The target was a CheW-like domain-containing protein from Deinococcus. Its binding site lay mainly along β-strands, where exposed backbone ran beside hydrophobic and charged side chains.

Target sequence: MSLGVLHLSIHDTSYMVPLQQVLRVLRMAWFTGIPPAPGAPHVVGVLNISGVLHPVVSARKQLGFPDVTPLPEQRLLLLRGKPDFLLWVDDIYGFLEVPMTDFKPIRYTPQSPVEAVIRTQQGSTSVLRPEFFQPPALWEGI

Starting minibinder, 84 residues: SSKGAYSGLAGAVGMTPEEILQFVEDNKDLKDKFNDNDLKILKKLLKILDGPEYYVKDVVKLLSKASPALKKEFNKFMEAKANQ

Backbone model:
């Protein structure tokens, strides 16, 4: 039994995200910046994709890494959510299939950005918990 | 990549999609692991990954159609690529 994961980087650290949670990989695009809000301090902007407006969440800011301006080599992930949202990451390495025996779940807490560790002979890589990054829904026409 | 560290498809890390496909054609032991469907799937996967944007469901669908041999080689290729 294997699990598909997306292998990526945020700042200088590698992470994995379950493929089930990723709808699209997108190039970095100019998004409309918005000021931080109390309920969504890591939402840094909004972006229209095919007529649907999505919040942009900075993975760097939410994980406590140094902030940067958007760079062309960076990527946006459209993550499945309630509602779907964009996660801004530094690089996408690609896709892997990982044996379930390498997948070591960790204890859930609401404050944890990580749901598991994938342990191999090469080392350990944290599996991000996508719900940790979920912003509130965007509202228009108010 | 170093010769002793990578074998099979992983030996082509860093090449363009066209160079990787040629690498497979030139390596009979590797080519003989793949059926004709696998070569078409590999070409499509390499094209998707060379681009900046894609739907993840398209990658998953292609991998679901791949033989165990292609899945194994592609996974080793992706691991090797991530370690560069």
């Amino acid at each position: 039994m294997s699990l598909g994961v997306l292998h990526l980087s945020i700042h200088d650290t590698s992470y994995m995200v379950p493929l089930q949670q990723v709808l699209r990989v997108l190039r970095m695009a100019w998004f409309t910046g918005i000021p931080p809000a109390p309920g969504a301090p890591h939402v840094v902007g909004v972006l229209n994709i095919s007529g649907v407006l999505h919040p942009v969440v900075s993975a760097r800011k939410q994980l406590g890494f140094p902030d940067v301006t958007p760079l062309p080599e960076q990527r946006l992930l459209l993550l499945r959510g309630k509602p779907d949202f964009l996660l801004w990451v530094d690089d996408i390495y690609g896709f892997l299939e990982v044996p379930m025996t390498d997948f070591k779940p960790i204890r859930y807490t609401p404050q944890s950005p990580v749901e598991a560790v994938i342990r191999t002979q090469q080392g350990s890589t944290s599996v991000l918990r996508p719900e940790f990054f979920q912003p509130p829904a965007l509202w228009e026409g108010i | 990549s170093s010769k002793g560290a990578y074998s099979g498809l992983a030996g082509a890390v860093g090449m363009t999609p066209e160079e990787i496909l040629q690498f497979v054609e030139d390596n009979k032991d590797l080519k003989d692991k793949f059926n004709d469907n696998d070569l078409k799937i590999l070409k499509k996967l390499l094209k998707i990954l060379d681009g900046p944007e894609y739907y993840v469901k398209d990658v998953v669908k292609l991998l679901s159609k791949a033989s165990p041999a292609l899945k194994k080689e592609f996974n080793k290729f992706m691991e090797a690529k991530a370690n560069q």

The binder's short strand, residues 53 to 55, lay against the target's Arg24 to Arg27, while its last two helices covered the target's Tyr93 to Glu97. Each candidate was compared with the parent, the best design up to that point. All structures, and all judgments of stronger, weaker or unchanged binding, came from computation rather than experiment.

The first candidate, with serine in place of Glu53 and valine in place of Tyr54, was predicted to be severely damaging. Glu53 had formed salt bridges with the target's Arg24 and Arg27, while Tyr54 had made a backbone hydrogen bond to Val25 and packed against Val25 and Phe95. No reliable binding mode emerged, and either truncation could have been responsible.

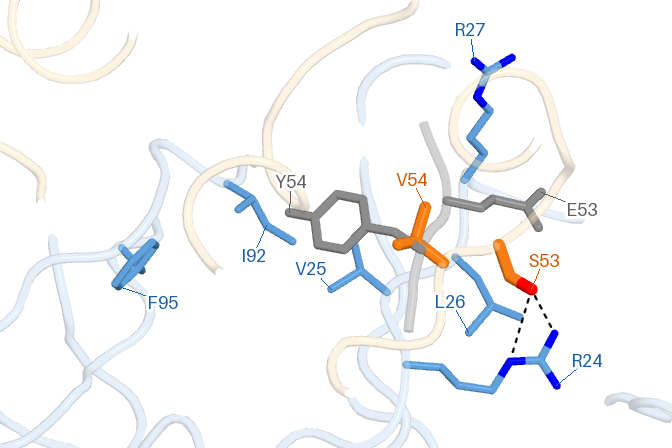
Ser53 and Val54 near the target's Arg24 to Arg27 and Phe95, with old side chains gray, new ones orange and target residues blue. These views use one predicted model apiece and draw its polar contacts as dashes; the description keeps to bonds found in a majority of the models.

Methionine in place of Pro52, with leucine in place of Tyr54, was expected to hurt greatly. Pro52 had rested against the target's Arg27, just before the binder's strand. The complex could not be modelled with confidence; a more flexible loop or a poorly fitting leucine may have unsettled the strand.

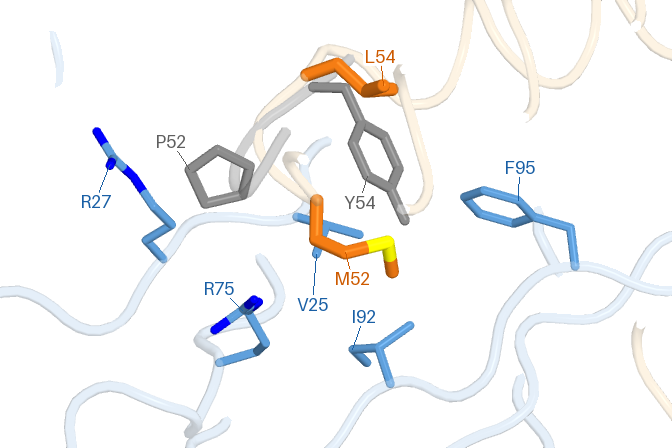
Met52 and Leu54 with the target's Val25, Arg27 and Phe95.

The next candidate had asparagine in place of Asp32, isoleucine in place of Tyr54, glutamine in place of Lys65 and arginine in place of Lys81. It was predicted to be advantageous and became the parent. Ile54 kept the tyrosine's contacts, although Glu53 no longer lay against the target's Arg27. Positions 32 and 65 had no lasting target contact, and position 81 still only grazed Tyr93. Isoleucine's β-branched side chain suits strands, but its contribution was not isolated.

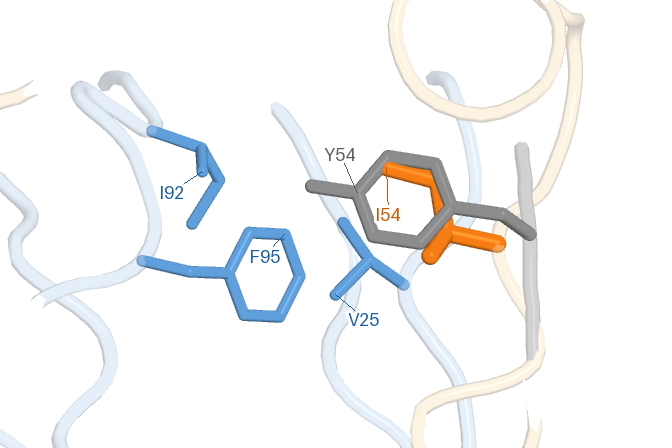
Ile54 beside the target's Val25, Ile92 and Phe95.

Aspartate in place of Glu53 was predicted to improve binding and was carried forward. Both acids formed a salt bridge with the target's Arg24 and packed against Leu26, so the contacts did not explain the gain. The shorter side chain may have had less freedom to lose on binding.

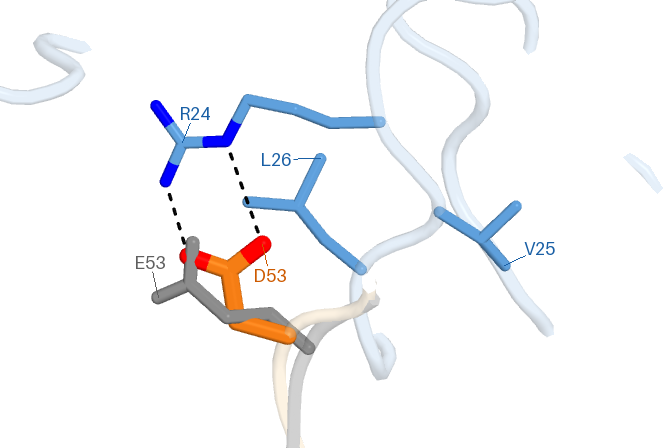
Asp53 beside the target's Arg24, Val25 and Leu26.

For phenylalanine in place of Val56, the predicted effect was strongly negative. Valine had nestled among the target's Leu19, Val22, Leu23, Arg24 and Phe95, with a backbone hydrogen bond to Leu23. This single mutation left no dependable pose, suggesting that the pocket was too small for an aromatic ring.

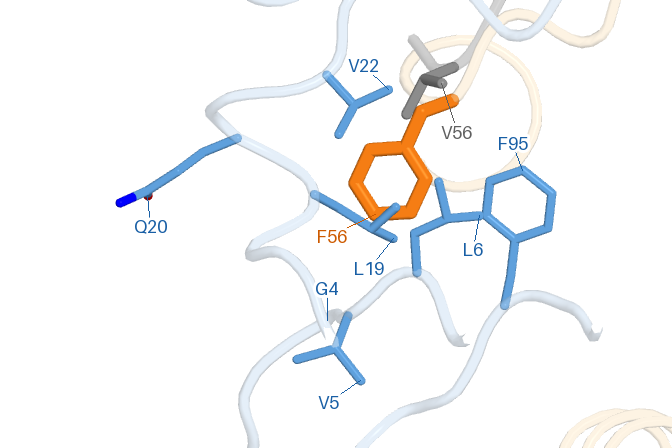
Phe56, overlaid on the parent's pose, among the target's Leu19, Val22 and Phe95.

Glutamate in place of Asp53, asparagine in place of Lys71, glutamine in place of Phe74 and glycine in place of Met78 were together predicted to impair binding severely. Glu53 kept the salt bridge to the target's Arg24 but lost Leu26, while positions 71 and 74 remained marginal. Met78 had covered Gly94 and Phe95, whereas glycine merely brushed His7 and Tyr93. Lost packing and a weakened helix plausibly outweighed the new contacts of the binder's Arg81 with Ile92 and Tyr93.

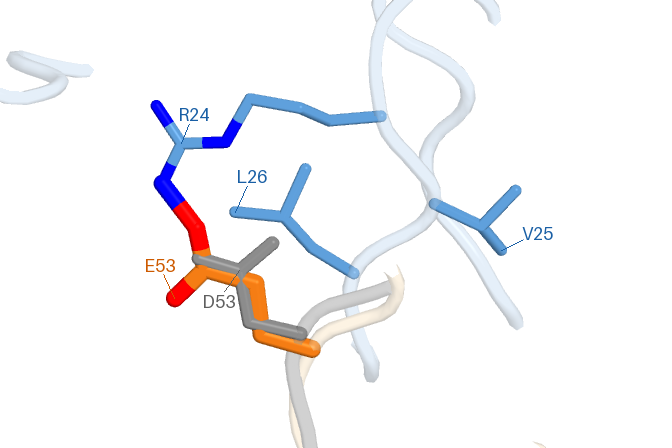
Glu53 next to the target's Arg24, Val25 and Leu26.

With alanine in place of both Val56 and Arg81, the candidate was expected to suffer badly. No convincing complex was obtained. Because Arg81 had only skimmed the target's Tyr93, the likelier cause was an underfilled pocket at position 56.

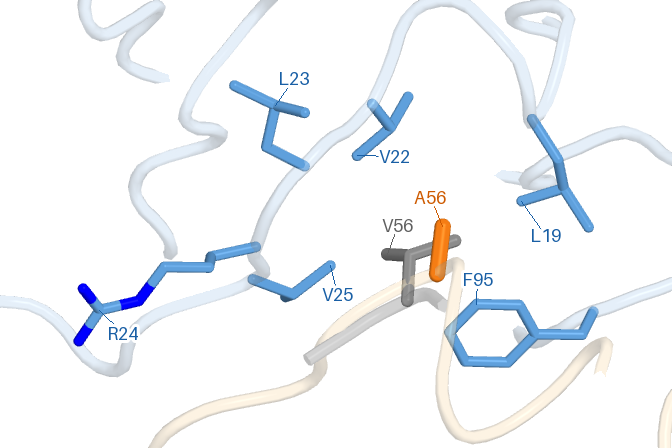
Ala56, overlaid on the parent's pose, with the target's Leu19, Val22 to Val25 and Phe95.

Isoleucine in place of Leu49, alanine in place of both Gly51 and Pro52, and glycine in place of Ala82 were predicted to be tolerated, and the parent was kept. Ile49 still packed against the target's Phe95. Ala52 retained proline's packing and backbone hydrogen bond with Arg27, so the ring appeared dispensable. Position 51 lost a faint contact with Arg27, position 82 loosened against Tyr93, and the binder's Asn75 gained packing against Glu97.

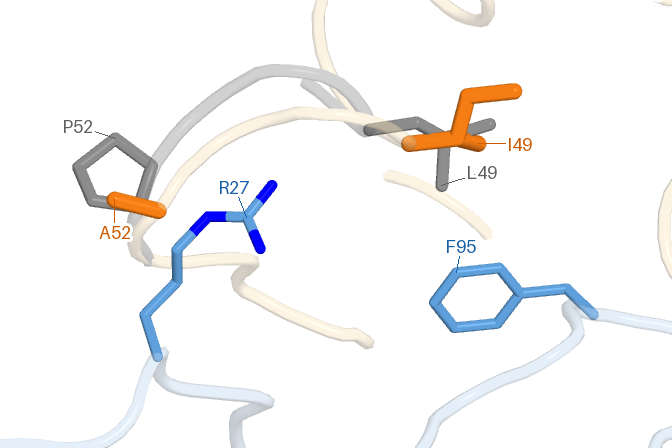
Ile49 and Ala52 with the target's Arg27 and Phe95.

The predicted effect of lysine in place of Leu63, with leucine in place of Phe77, was positive, and this candidate became the parent. Leu63 had made no persistent target contact, but lysine reached Glu97, packing against it and forming a salt bridge. The binder's Asn75 also settled against Glu97. Charge pairing was the natural explanation, although position 77, away from the target, may have helped through the fold.

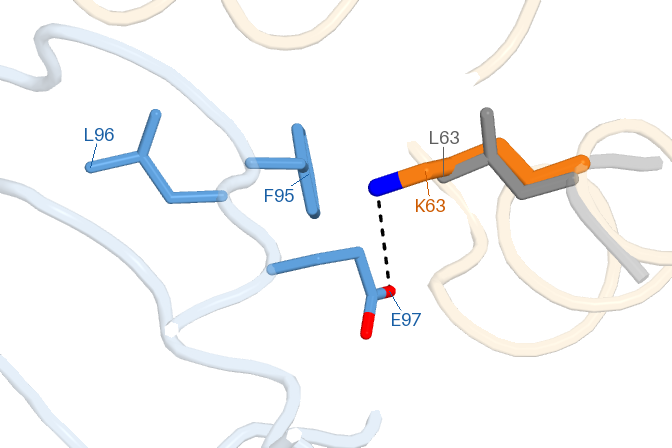
Lys63 near the target's Phe95, Leu96 and Glu97.

Isoleucine in place of Val56, with asparagine in place of Arg81, was predicted to impair binding. Ile56 stayed in the pocket and kept its hydrogen bond to the target's Leu23, but lost contact with Arg24. Asn81 preserved the hydrogen bond that arginine made in this parent to the Tyr93 backbone. Even one extra methylene at position 56 may therefore have spoiled the fit.

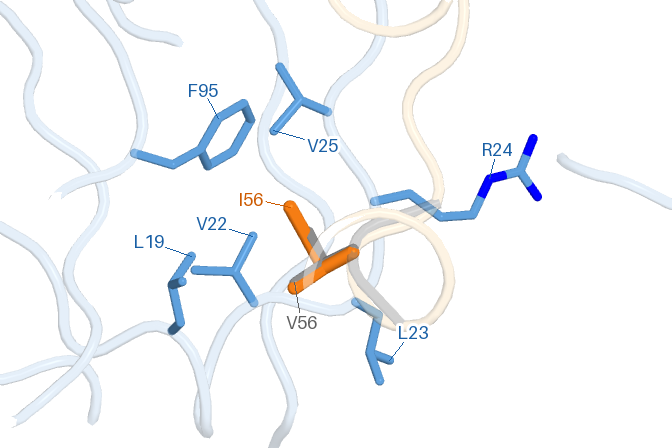
Ile56 among the target's Leu19, Val22 to Val25 and Phe95.

Threonine in place of Ile54 and serine in place of Asn83 were expected to hurt. Thr54 kept the backbone bond to the target's Val25 and still met Phe95, but no longer packed against Val25. Position 83 lost only a fleeting contact with Gln122. A smaller, more polar residue probably covered this hydrophobic patch less well.

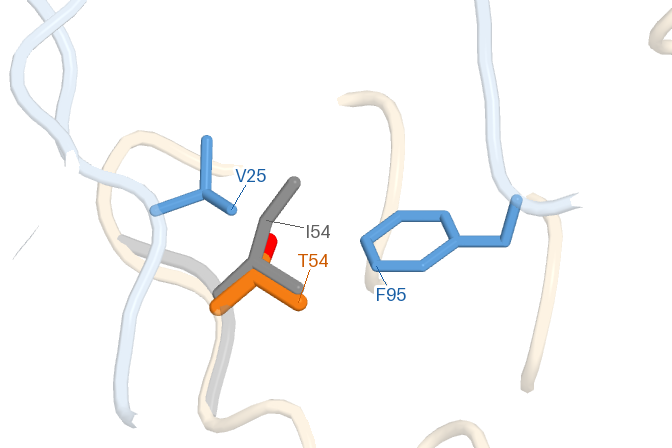
Thr54 beside the target's Val25 and Phe95.

A candidate with glutamate in place of Asp53, methionine in place of Lys63, tyrosine in place of Met78 and lysine in place of Arg81 was predicted to be highly damaging. Glu53 still paired with the target's Arg24, but Met63 could not form the Glu97 salt bridge. Tyr78 lay on Tyr93 and Gly94, giving up Phe95 and Leu96, and Lys81 shifted its backbone hydrogen bond from Tyr93 to Ile92. The binder's Lys71 picked up a salt bridge to Glu97, while Pro52 and Asn75 lost packing. Several losses probably added together.

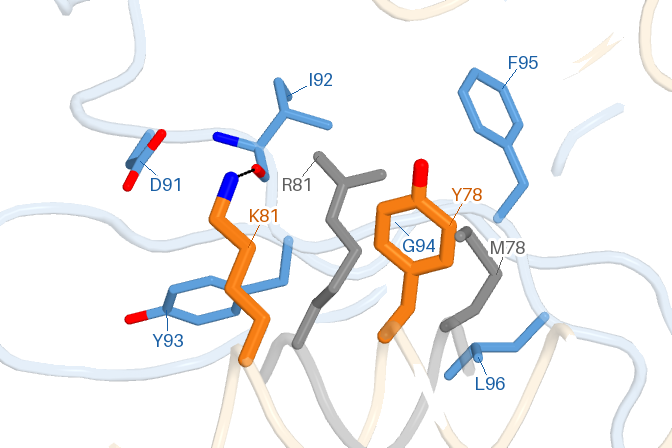
Tyr78 and Lys81 along the target's Asp91 to Leu96.

Glutamine in place of both Asp53 and Ala82, methionine in place of Ile54 and tryptophan in place of Arg81 had a strongly negative predicted effect. The old residues had engaged the target's Arg24, Val25, Phe95 and Tyr93. With the strand and the last helix altered at once, the binder found no well-defined position, and no single cause could be assigned.

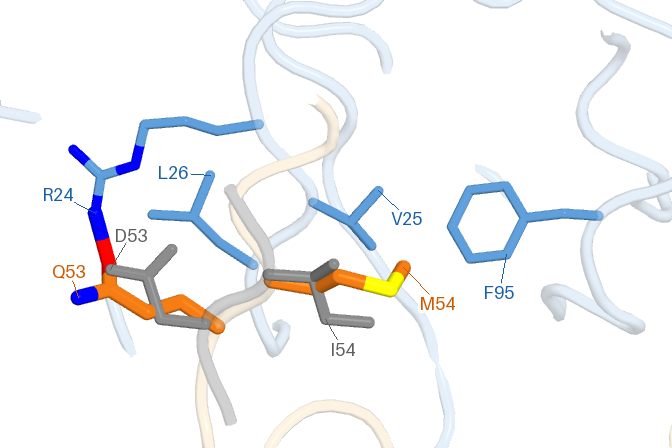
Gln53 and Met54 with the target's Arg24 to Leu26 and Phe95.

Asparagine in place of Asp53 was predicted to be neutral and was not adopted. The salt bridge to the target's Arg24 vanished, leaving only light contact with Arg24, Val25 and Leu26. Since similarly sized asparagine matched aspartate, which had surpassed glutamate, length seemed to matter more here than charge.

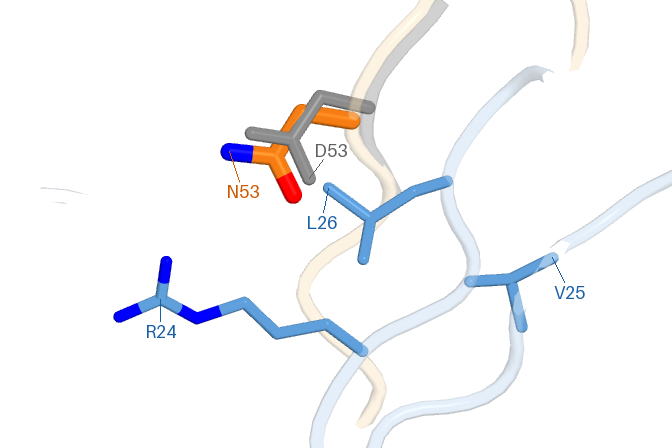
Asn53 beside the target's Arg24, Val25 and Leu26.

Tyrosine in place of Met78, with isoleucine in place of Ala82, was expected to hurt severely. Methionine had stretched across the target's Gly94, Phe95 and Leu96, and alanine had sat against Tyr93. No trustworthy pose remained, perhaps because bulkier side chains held the helix away from the target's strand.

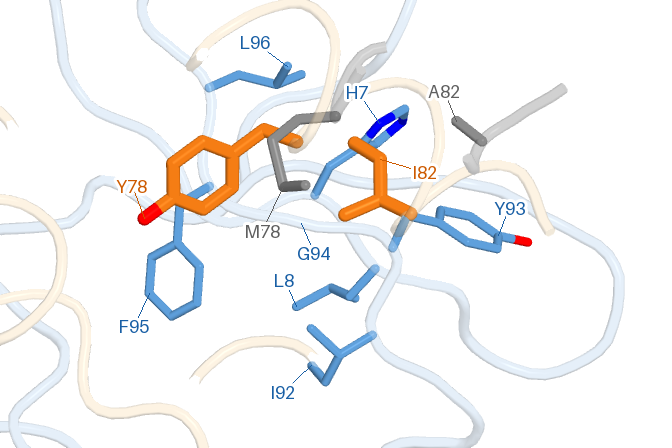
Tyr78 and Ile82, overlaid on the parent's pose, along the target's Ile92 to Leu96.

Isoleucine in place of Asp50, tyrosine in place of Pro52, leucine in place of Ile54 and arginine in place of Lys63 were predicted to be very damaging. The old residues had met the target's Arg27, Val25, Phe95 and Glu97, but the new complex was too uncertain to interpret. Leu54 had again accompanied a large loss, though never as the sole mutation.

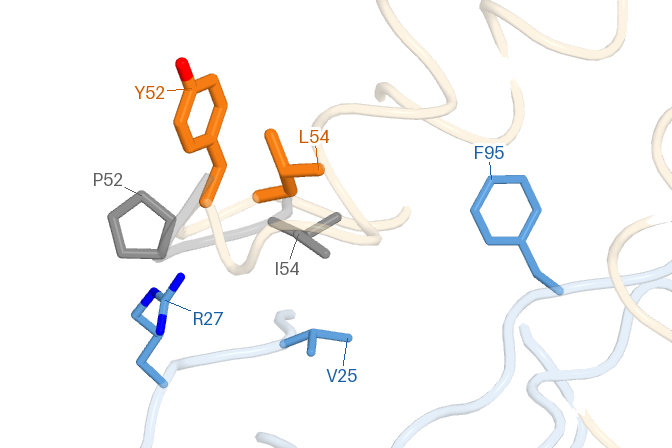
Tyr52 and Leu54 with the target's Val25, Arg27 and Phe95.

Arginine in place of Met15, with lysine in place of Arg81, was predicted to be tolerated, and the parent stood. Position 15 stayed clear of the target. Lys81 packed against Tyr93 instead of hydrogen bonding to its backbone, suggesting that this bond was not essential.

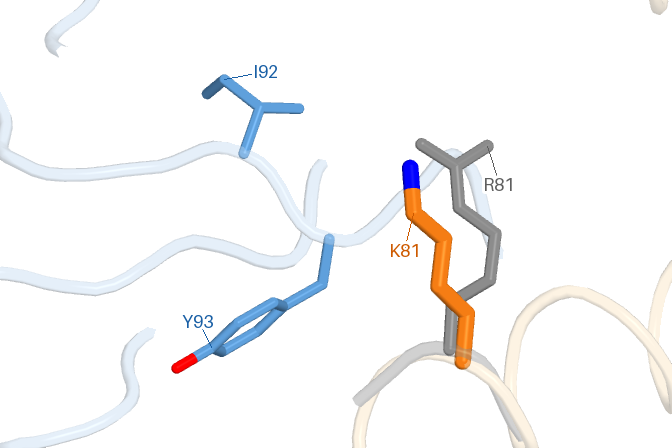
Lys81 beside the target's Ile92 and Tyr93.

The best design was the ninth candidate, predicted to bind far better than the starting binder and with a confidently modelled interface. It carried Asn32, Asp53, Ile54, Lys63, Gln65, Leu77 and Arg81.

Final sequence: SSKGAYSGLAGAVGMTPEEILQFVEDNKDLKNKFNDNDLKILKKLLKILDGPDIYVKDVVKLKSQASPALKKEFNKLMEARANQ

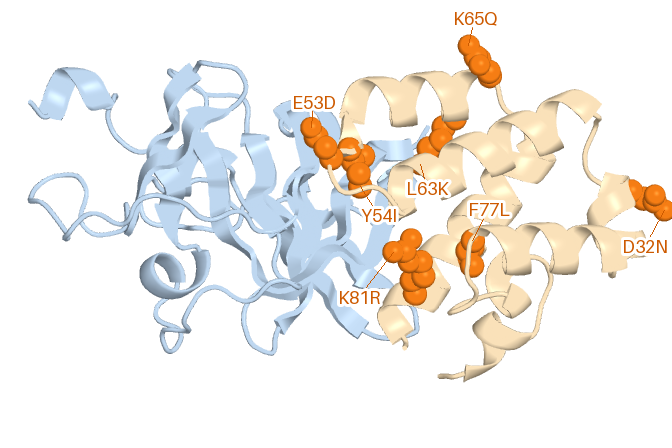
The final complex, with the target pale blue, the binder pale orange and side chains that differ from the start as orange spheres.

The predictions favored a binder that paired its backbone with the target's Leu23, Val25 and Arg27 and surrounded Phe95 with hydrophobic residues at positions 49, 54, 56, 59 and 78. They favored valine at 56 in the pocket by Leu19 and Val22, isoleucine at 54 over Val25, and a short aspartate or asparagine at 53 beside Arg24. Along the target's Tyr93 to Glu97, they favored flexible methionine at 78, a small residue at 82 and lysine at 63 to meet Glu97, while 81 accepted arginine or lysine.

The clearest thing to avoid was an aromatic ring at 56. Alanine or isoleucine there, valine, leucine, methionine or threonine at 54, and glycine or tyrosine at 78 were also disfavored in the predictions, though each was tested only alongside other mutations.